The binder covered a largely hydrophobic patch on a SipL SPOCS domain-containing protein from Bacillota, formed by several strands and their adjoining loops and edged by charged side chains. Every structure and every statement about binding here came from computational prediction, not from measurement.

Target sequence: MVSTLKGLIEYEGTAQQLPKFSDPLAALKELNVEEIVDIPPTKPDIELILKVKSELVILSTKVIKTPIGKSLENQTLTGWKLIVEGELRQVVLYVADERCQSIHGAHFNVPFSTFIVLPPDFDETQCLTVEGYIEDIYAEQIGTRKIFKNITLLLVAQIS

Starting binder, a 64-residue minibinder: SEKALLRMIDLSTLIEQFRLYKEMGDERHARIRVNVIKRYMGGEYERMSDDAMDAWLEEYVRNQ

A model of the two together, with the target as the first chain:
């Protein structure tokens, strides 16, 4: 039996290659952003999904310090985290469940919040840049107006 | 507009999805893909009957 649910929907927004990492200068985080969304009330029911496009946008970052077990030592100890706030800007193209089988687009903004663990020798004077990559997009119609989505992300913090 | 939405879709993907639905024996959804492809290509293709376009697409994918 051949099964490829990915081949029944076109996906746009995944990275073709992930970057190569410099071990001492990068901190990484992988996460899934999962949501069930409804087609807006002004749009018709879904017959089938044609395409899902997702764009990753980093909105803000903030360094925080968190406890590291039984004691906090000097600033060379782990407990440093980079809070990352972002959103996935998505378009779902679909064929409507109606006689003319019209094509519609529904737009969604899916916020996410996560953190990246920074190295134990992190110094607050260091510069941080964050890059995000979409590793995978999955969508499944689960109702006449409901879509399950799961987006797998990679976030990379470069410290300099 | 529908034209702007169609420009977001990759034709080769639509054709591959038609092939996959045919492989699954899902004629209903294969026919819906025929309709989308006709509107994508426009012109004389949009004026073809669904049966004629379905046959054309079947021949096209067979020769891949």
């Amino acid at each position: 039996m051949v099964s490829t649910l990915k081949g029944l929907i076109e996906y746009e927004g995944t990275a073709q290659q992930l970057p190569k990492f410099s071990d001492p200068l990068a901190a990484l985080k992988e996460l899934n952003v999962e949501e069930i969304v409804d087609i807006p009330p002004t749009k018709p029911d879904i017959e089938l999904i044609l395409k899902v496009k997702s764009e990753l946008v980093i909105l803000s970052t903030k360094v925080i310090k968190t406890p590291i077990g039984k004691s906090l030592e000097n600033q060379t100890l782990t407990g440093w985290k980079l809070i990352v706030e972002g959103e996935l800007r998505q378009v779902v193209l679909y064929v409507a469940d109606e006689r003319c089988q019209s094509i519609h687009g529904a737009h969604f903004n899916v916020p996410f919040s996560t953190f990246i663990v920074l190295p134990p020798d992190f110094d607050e004077t260091q510069c941080l840049t964050v890059e995000g990559y979409i590793e995978d997009i999955y969508a499944e119609q689960i109702g006449t107006r409901k879509i399950f989505k799961n987006i797998t992300l990679l976030l990379v913090a470069q410290i300099s | 507009s529908e034209k702007a939405l169609l420009r977001m879709i990759d034709l080769s993907t639509l054709i591959e999805q038609f092939r996959l639905y045919k492989e699954m024996g899902d004629e209903r959804h294969a026919r819906i893909r025929v309709n989308v492809i006709k509107r994508y290509m426009g012109g004389e293709y949009e004026r073809m009957s669904d049966d004629a376009m379905d046959a054309w697409l079947e021949e096209y994918v067979r020769n891949q």

In the starting model, the binder's first helix lay against target Leu93 and Ile103, its second against target Leu8, and its third against target Glu47 and Leu48. Each round mutated the parent, the best design up to that point.

Round 1 combined T13S and Q17M in the second helix and was predicted to weaken binding greatly. In the parent, Thr13 rested on target Glu10, and Gln17 hydrogen-bonded to the backbone of target Leu8. Methionine lacks the amide for that bond, but the variant could not be placed reliably, so the cause remained uncertain.

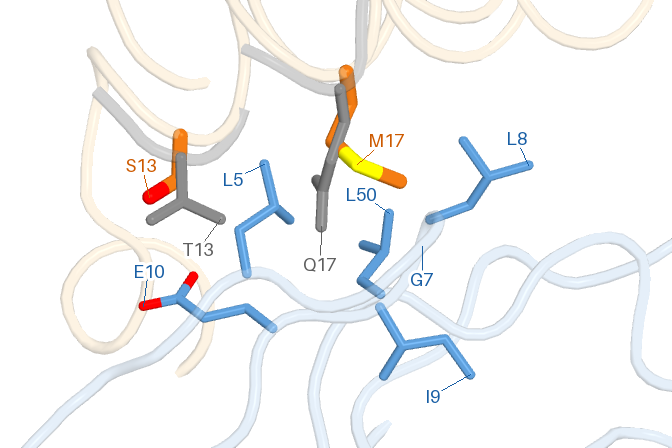
Q17M and T13S near target Leu5, Leu8, Ile9 and Glu10, with old side chains in gray, new ones in orange and target residues in blue. Dashes in these pictures mark polar contacts in a single prediction; the text counts only contacts that most of the models share.

In round 2, E2Q and L14V left predicted binding about the same. In the first helix, Glu2 had only grazed the target, whereas Gln2 hydrogen-bonded to the backbone of target Ile103. The shorter Val14 lost a marginal contact with target Leu50. The parent was retained.

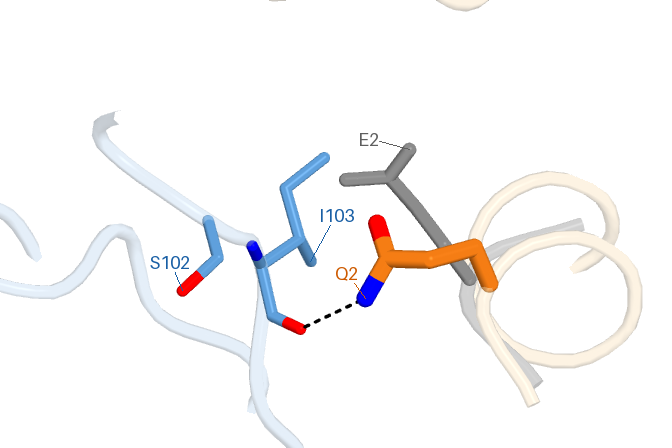
E2Q beside target Ser102 and Ile103.

D10Y and L20S, in round 3, were expected to hurt severely. Asp10, in the binder's first loop, had formed a backbone hydrogen bond with target Glu10 despite their like charges, and Leu20 had covered target Gly7 and Leu8. No dependable pose emerged; the small, polar serine may have removed useful hydrophobic contact.

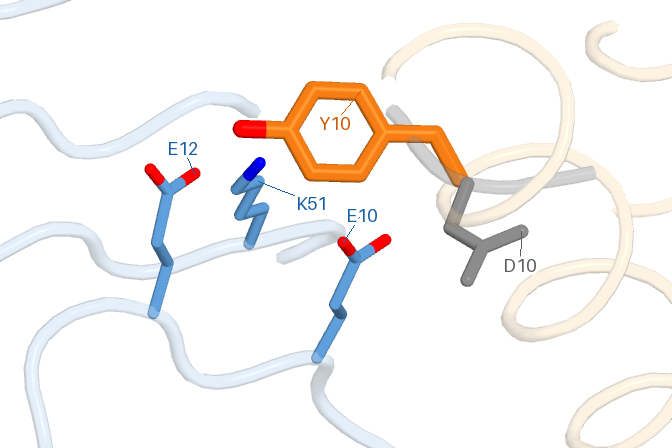
D10Y, overlaid on the parent's pose, near target Glu10, Glu12 and Lys51.

Round 4 paired T13S with I32V and was predicted to strengthen binding. Ser13 added a hydrogen bond to target Glu10 and touched target Leu5. In the third helix, Val32 kept isoleucine's contacts with target Leu48 and Val95 but exchanged Glu47 for Gln101. The smaller side chains may have seated the helices better, although their contributions were not separated. This design became the parent.

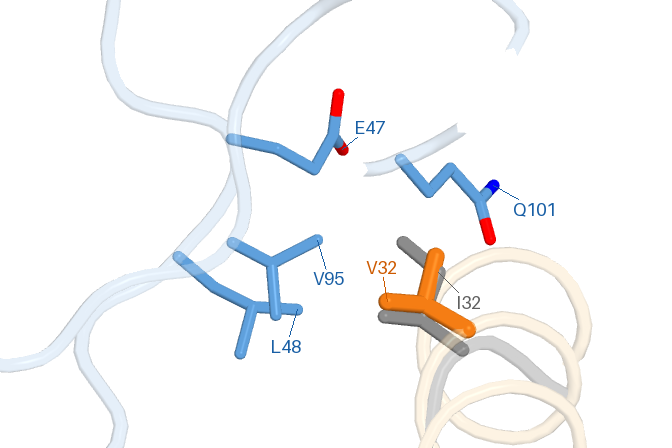
I32V among target Glu47, Leu48, Val95 and Gln101.

For E2D with Q17M, in round 5, the prediction was much weaker binding. The shorter Asp2 lost the hydrogen bond that Glu2 made to the target Ile103 backbone in this parent. Met17 gained contact with target Ile9 but gave up glutamine's bonds to the backbone of target Leu8 and Leu50. These polar losses may have contributed together.

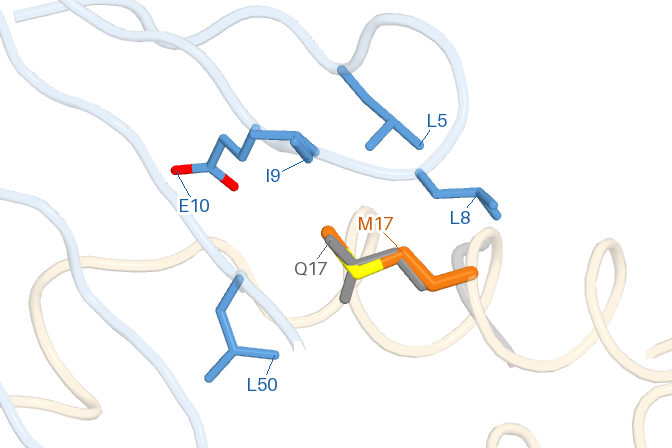
Q17M near target Leu5, Leu8, Ile9 and Leu50.

Round 6 introduced Q17R and L20Y, which were also expected to hurt badly. Arg17 hydrogen-bonded to the backbone of target Gly7, Leu8 and Ile9 but no longer to Leu50, while Tyr20 kept target Leu8 and lost Gly7. Binder Ser13 and His29 also lost packing, suggesting that the bulkier pair disturbed the fit.

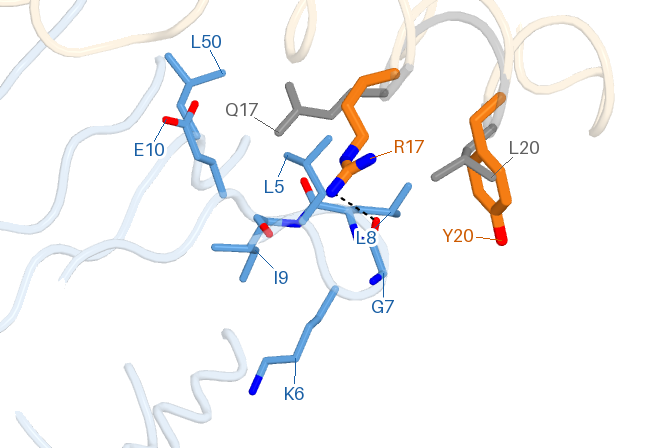
Q17R and L20Y alongside target Gly7, Leu8, Ile9 and Leu50.

In round 7, L5N and M24P were predicted to weaken binding. Binder Leu5 had rested against target Ile103 and His104; Asn5 instead touched Leu93 and hydrogen-bonded to the Ile103 backbone. Pro24 abandoned methionine's contact with target Leu8, and proline may also have distorted the second helix.

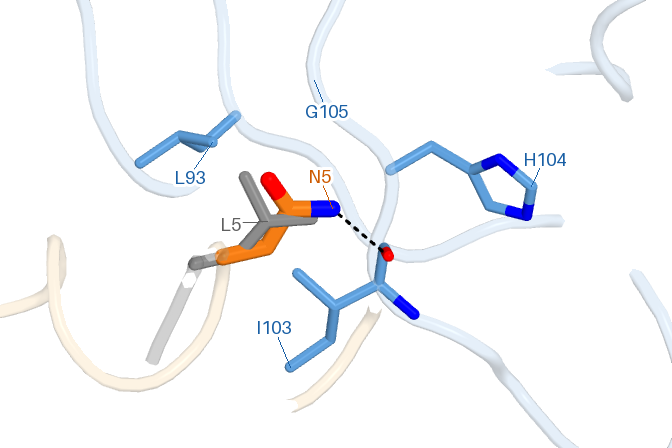
L5N near target Leu93, Ile103 and His104.

The round 8 mutations, D10P and N35R, were expected to hurt. Pro10 removed the like-charge pairing with target Glu10, but also the backbone hydrogen bond, which proline cannot donate. In the third helix, Arg35 hydrogen-bonded to target Gln101, which Asn35 had only brushed. That gain apparently did not offset the change in the loop.

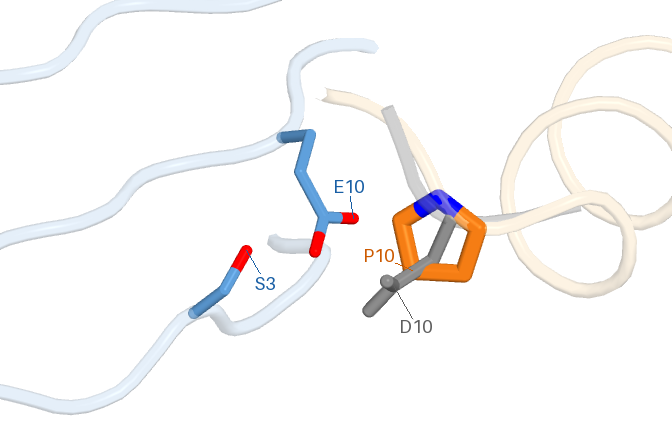
D10P near target Ser3 and Glu10.

Round 9 brought together E2D and L6D, with a large predicted loss of binding. Glu2 and Leu6 had both engaged target Ile103. The variant had no reliable pose, but placing a charged aspartate against that hydrophobic side chain was a plausible cause.

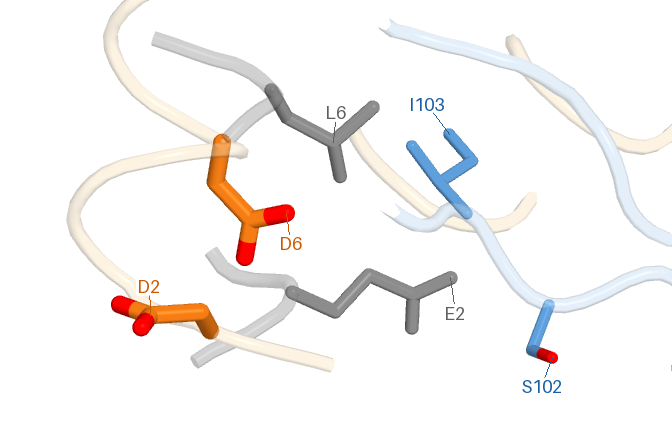
E2D and L6D beside target Ser102 and Ile103.

M8Q and Q17M were predicted to weaken binding in round 10. Like Met8, Gln8 made a backbone hydrogen bond with target Lys51 and touched Leu93, though a polar amide probably suited that leucine less well. Met17 again traded hydrogen bonds for packing, here against target Ile9 and Glu10, and the third helix lost contacts with target Glu47 and Ile103.

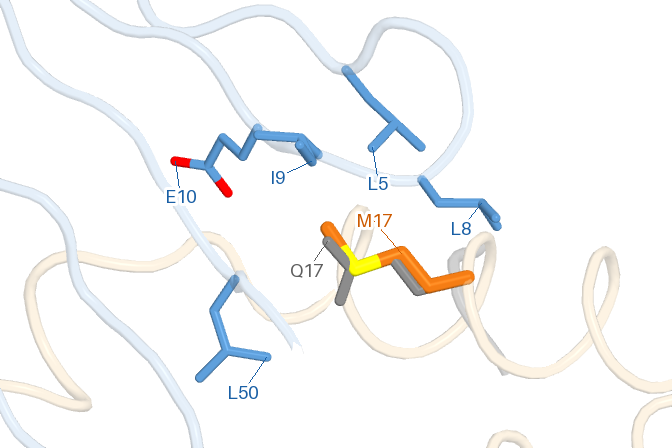
Q17M near target Leu5, Leu8, Ile9 and Glu10.

In round 11, M8I and L20V were expected to hurt greatly. Met8 had reached target Leu93, and Leu20 had lain over target Gly7 and Leu8. Both replacements were still hydrophobic, but shorter and beta-branched, which may have compromised their reach or the helices. No trustworthy pose was available to test this.

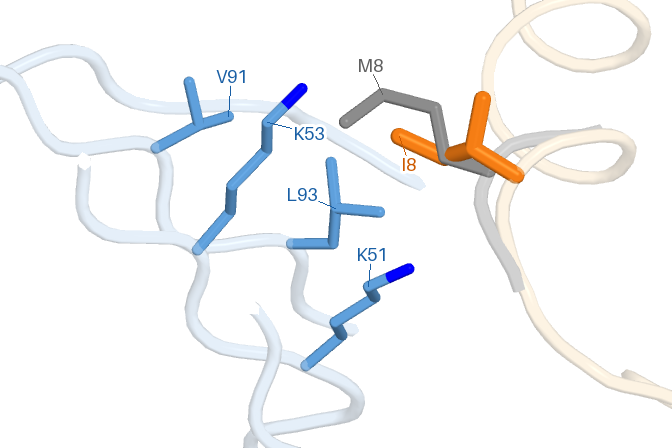
M8I near target Lys51, Val91 and Leu93.

Round 12 combined Q17M with R33L and was predicted to strengthen binding greatly. Met17 gave up glutamine's hydrogen bonds but packed against target Leu5, Leu8, Ile9 and now Leu50. In the third helix, Arg33 had skimmed target Leu8, Leu48, Ile49 and Leu50, whereas Leu33 only brushed Leu48. Binder Tyr21 also gained contact with target Leu48.

Because every earlier Q17M variant had retained Arg33 and fared worse, removing the long, charged arginine may have let methionine settle into this hydrophobic patch. R33L was not tested alone, so the gain belonged to the pair. This design became the parent.

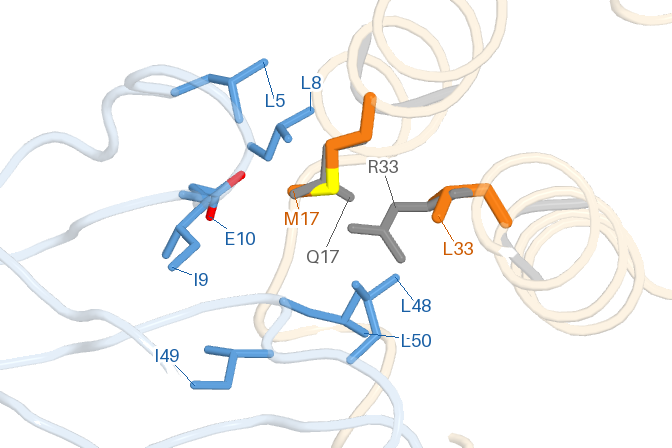
Q17M and R33L near target Leu5, Leu8, Ile9, Leu48 and Leu50.

L5M and R28Q, in round 13, were expected neither to help nor to hurt. Met5 preserved leucine's contacts with target Leu93, Ile103 and His104 and extended to Gly105. In the third helix, Gln28 replaced a salt bridge to target Glu47 with a hydrogen bond, suggesting that a neutral partner could suffice. The parent was unchanged.

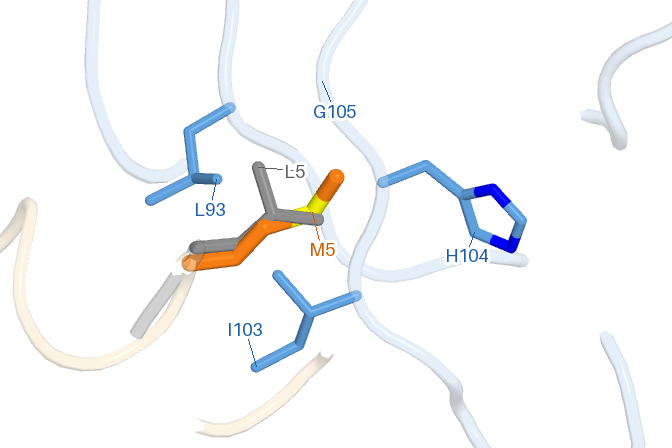
L5M against target Leu93, Ile103, His104 and Gly105.

Round 14 tested Y21L and V36T, with essentially no predicted effect on binding. Leu21 kept target Leu8 but lost Leu48, which binder Leu33 now packed against, perhaps in compensation. Thr36, like the valine before it, met target Val95 and Ile103 only lightly. Neither mutation was carried forward.

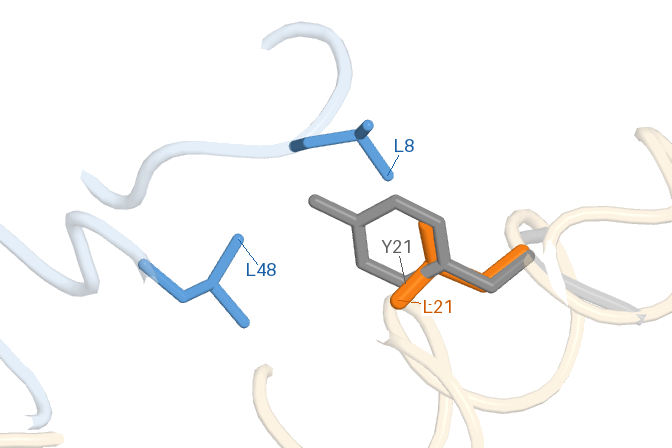
Y21L near target Leu8 and Leu48.

In round 15, I9T and L33T were predicted to weaken binding sharply. Binder Ile9, in the first loop, had nestled among target Glu10, Leu50, Lys51 and Leu93, while Leu33 lay near Leu48. Polar threonines probably suited these largely hydrophobic surroundings poorly, although the variant's pose was too uncertain to show it.

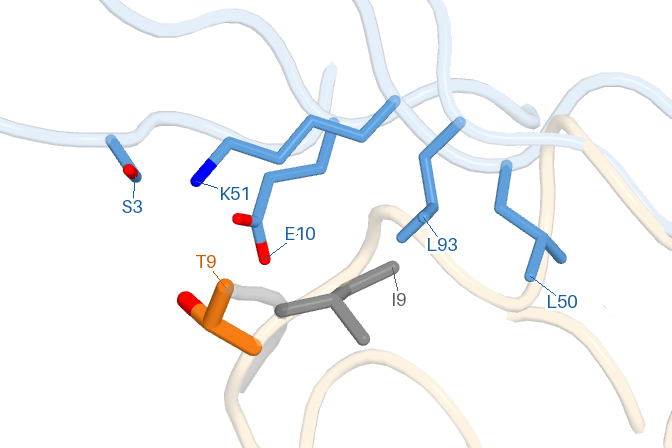
I9T, overlaid on the parent's pose, near target Glu10, Leu50, Lys51 and Leu93.

With E2D and L5H in round 16, expected binding hardly changed. Asp2 kept the hydrogen bond to the target Ile103 backbone, showing that aspartate could be accommodated in this setting. His5 retained leucine's contacts with target Leu93, Ile103 and His104 and added its own bond to that backbone. The parent was kept.

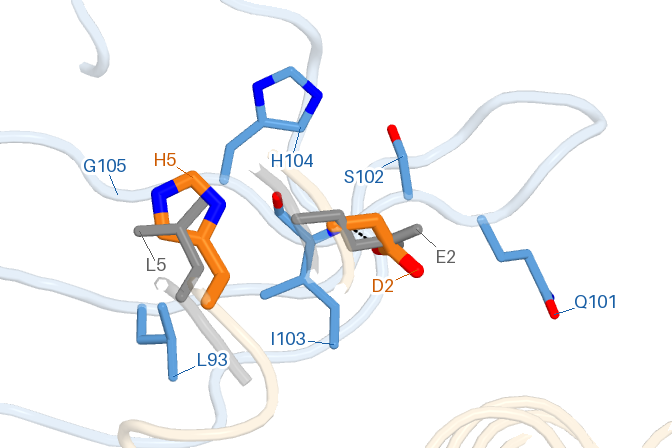
L5H and E2D near target Leu93, Ser102, Ile103 and His104.

Round 17, with Y21H and V32A, was predicted to leave binding about level. His21 held target Leu8 but not Leu48, and Ala32 surrendered most of valine's packing, including that on target Leu48 and Val95. New interactions of binder Leu14, Arg28 and His29 with target Leu50, Asp97 and Glu47, respectively, may have compensated. The parent again stood.

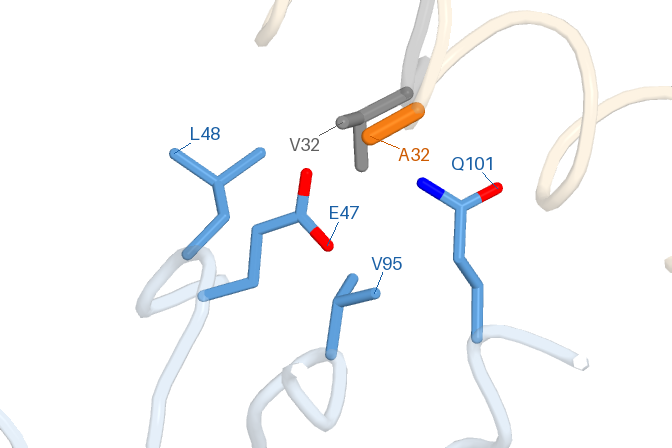
V32A near target Glu47, Leu48, Val95 and Gln101.

The best design was that of round 12, carrying T13S, Q17M, I32V and R33L. Its interface was modelled with confidence, and it was predicted to bind much more strongly than the starting design.

Final binder: SEKALLRMIDLSSLIEMFRLYKEMGDERHARVLVNVIKRYMGGEYERMSDDAMDAWLEEYVRNQ

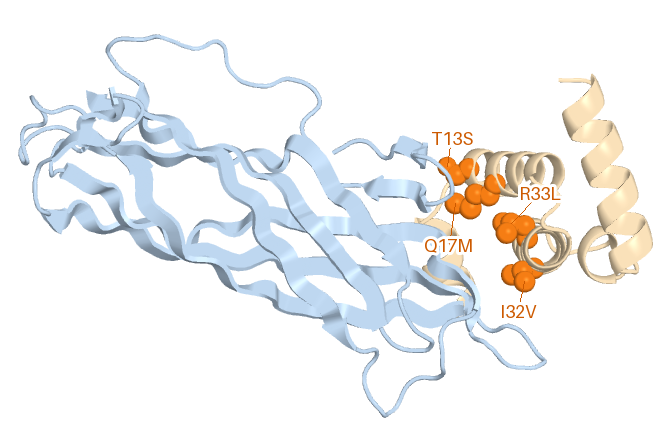
The final complex, with the target in pale blue, the binder in pale orange and side chains that differ from the start as orange spheres.

Overall, the predictions favored hydrophobic coverage of the target's strands, though mutations came in pairs and single-position preferences remained inferences. Binder Leu6, Met8 and Ile9 covered target Leu50, Val91, Leu93 and Ile103, while Met17 and Leu20 lay over target Leu8. Methionine at binder position 17 was favored only alongside Leu33. Polar support came from Ser13 and the Asp10 backbone, both meeting target Glu10, and from Arg28 or Gln28 facing target Glu47.

Binder position 5 accepted leucine, methionine or histidine, position 21 accepted tyrosine, leucine or histidine, and position 32 accommodated valine or alanine. The predictions disfavored variants with charged or polar residues at binder positions 6, 8 or 9, isoleucine at 8, arginine at 17, proline at 24, or any tested replacement of Asp10 or Leu20.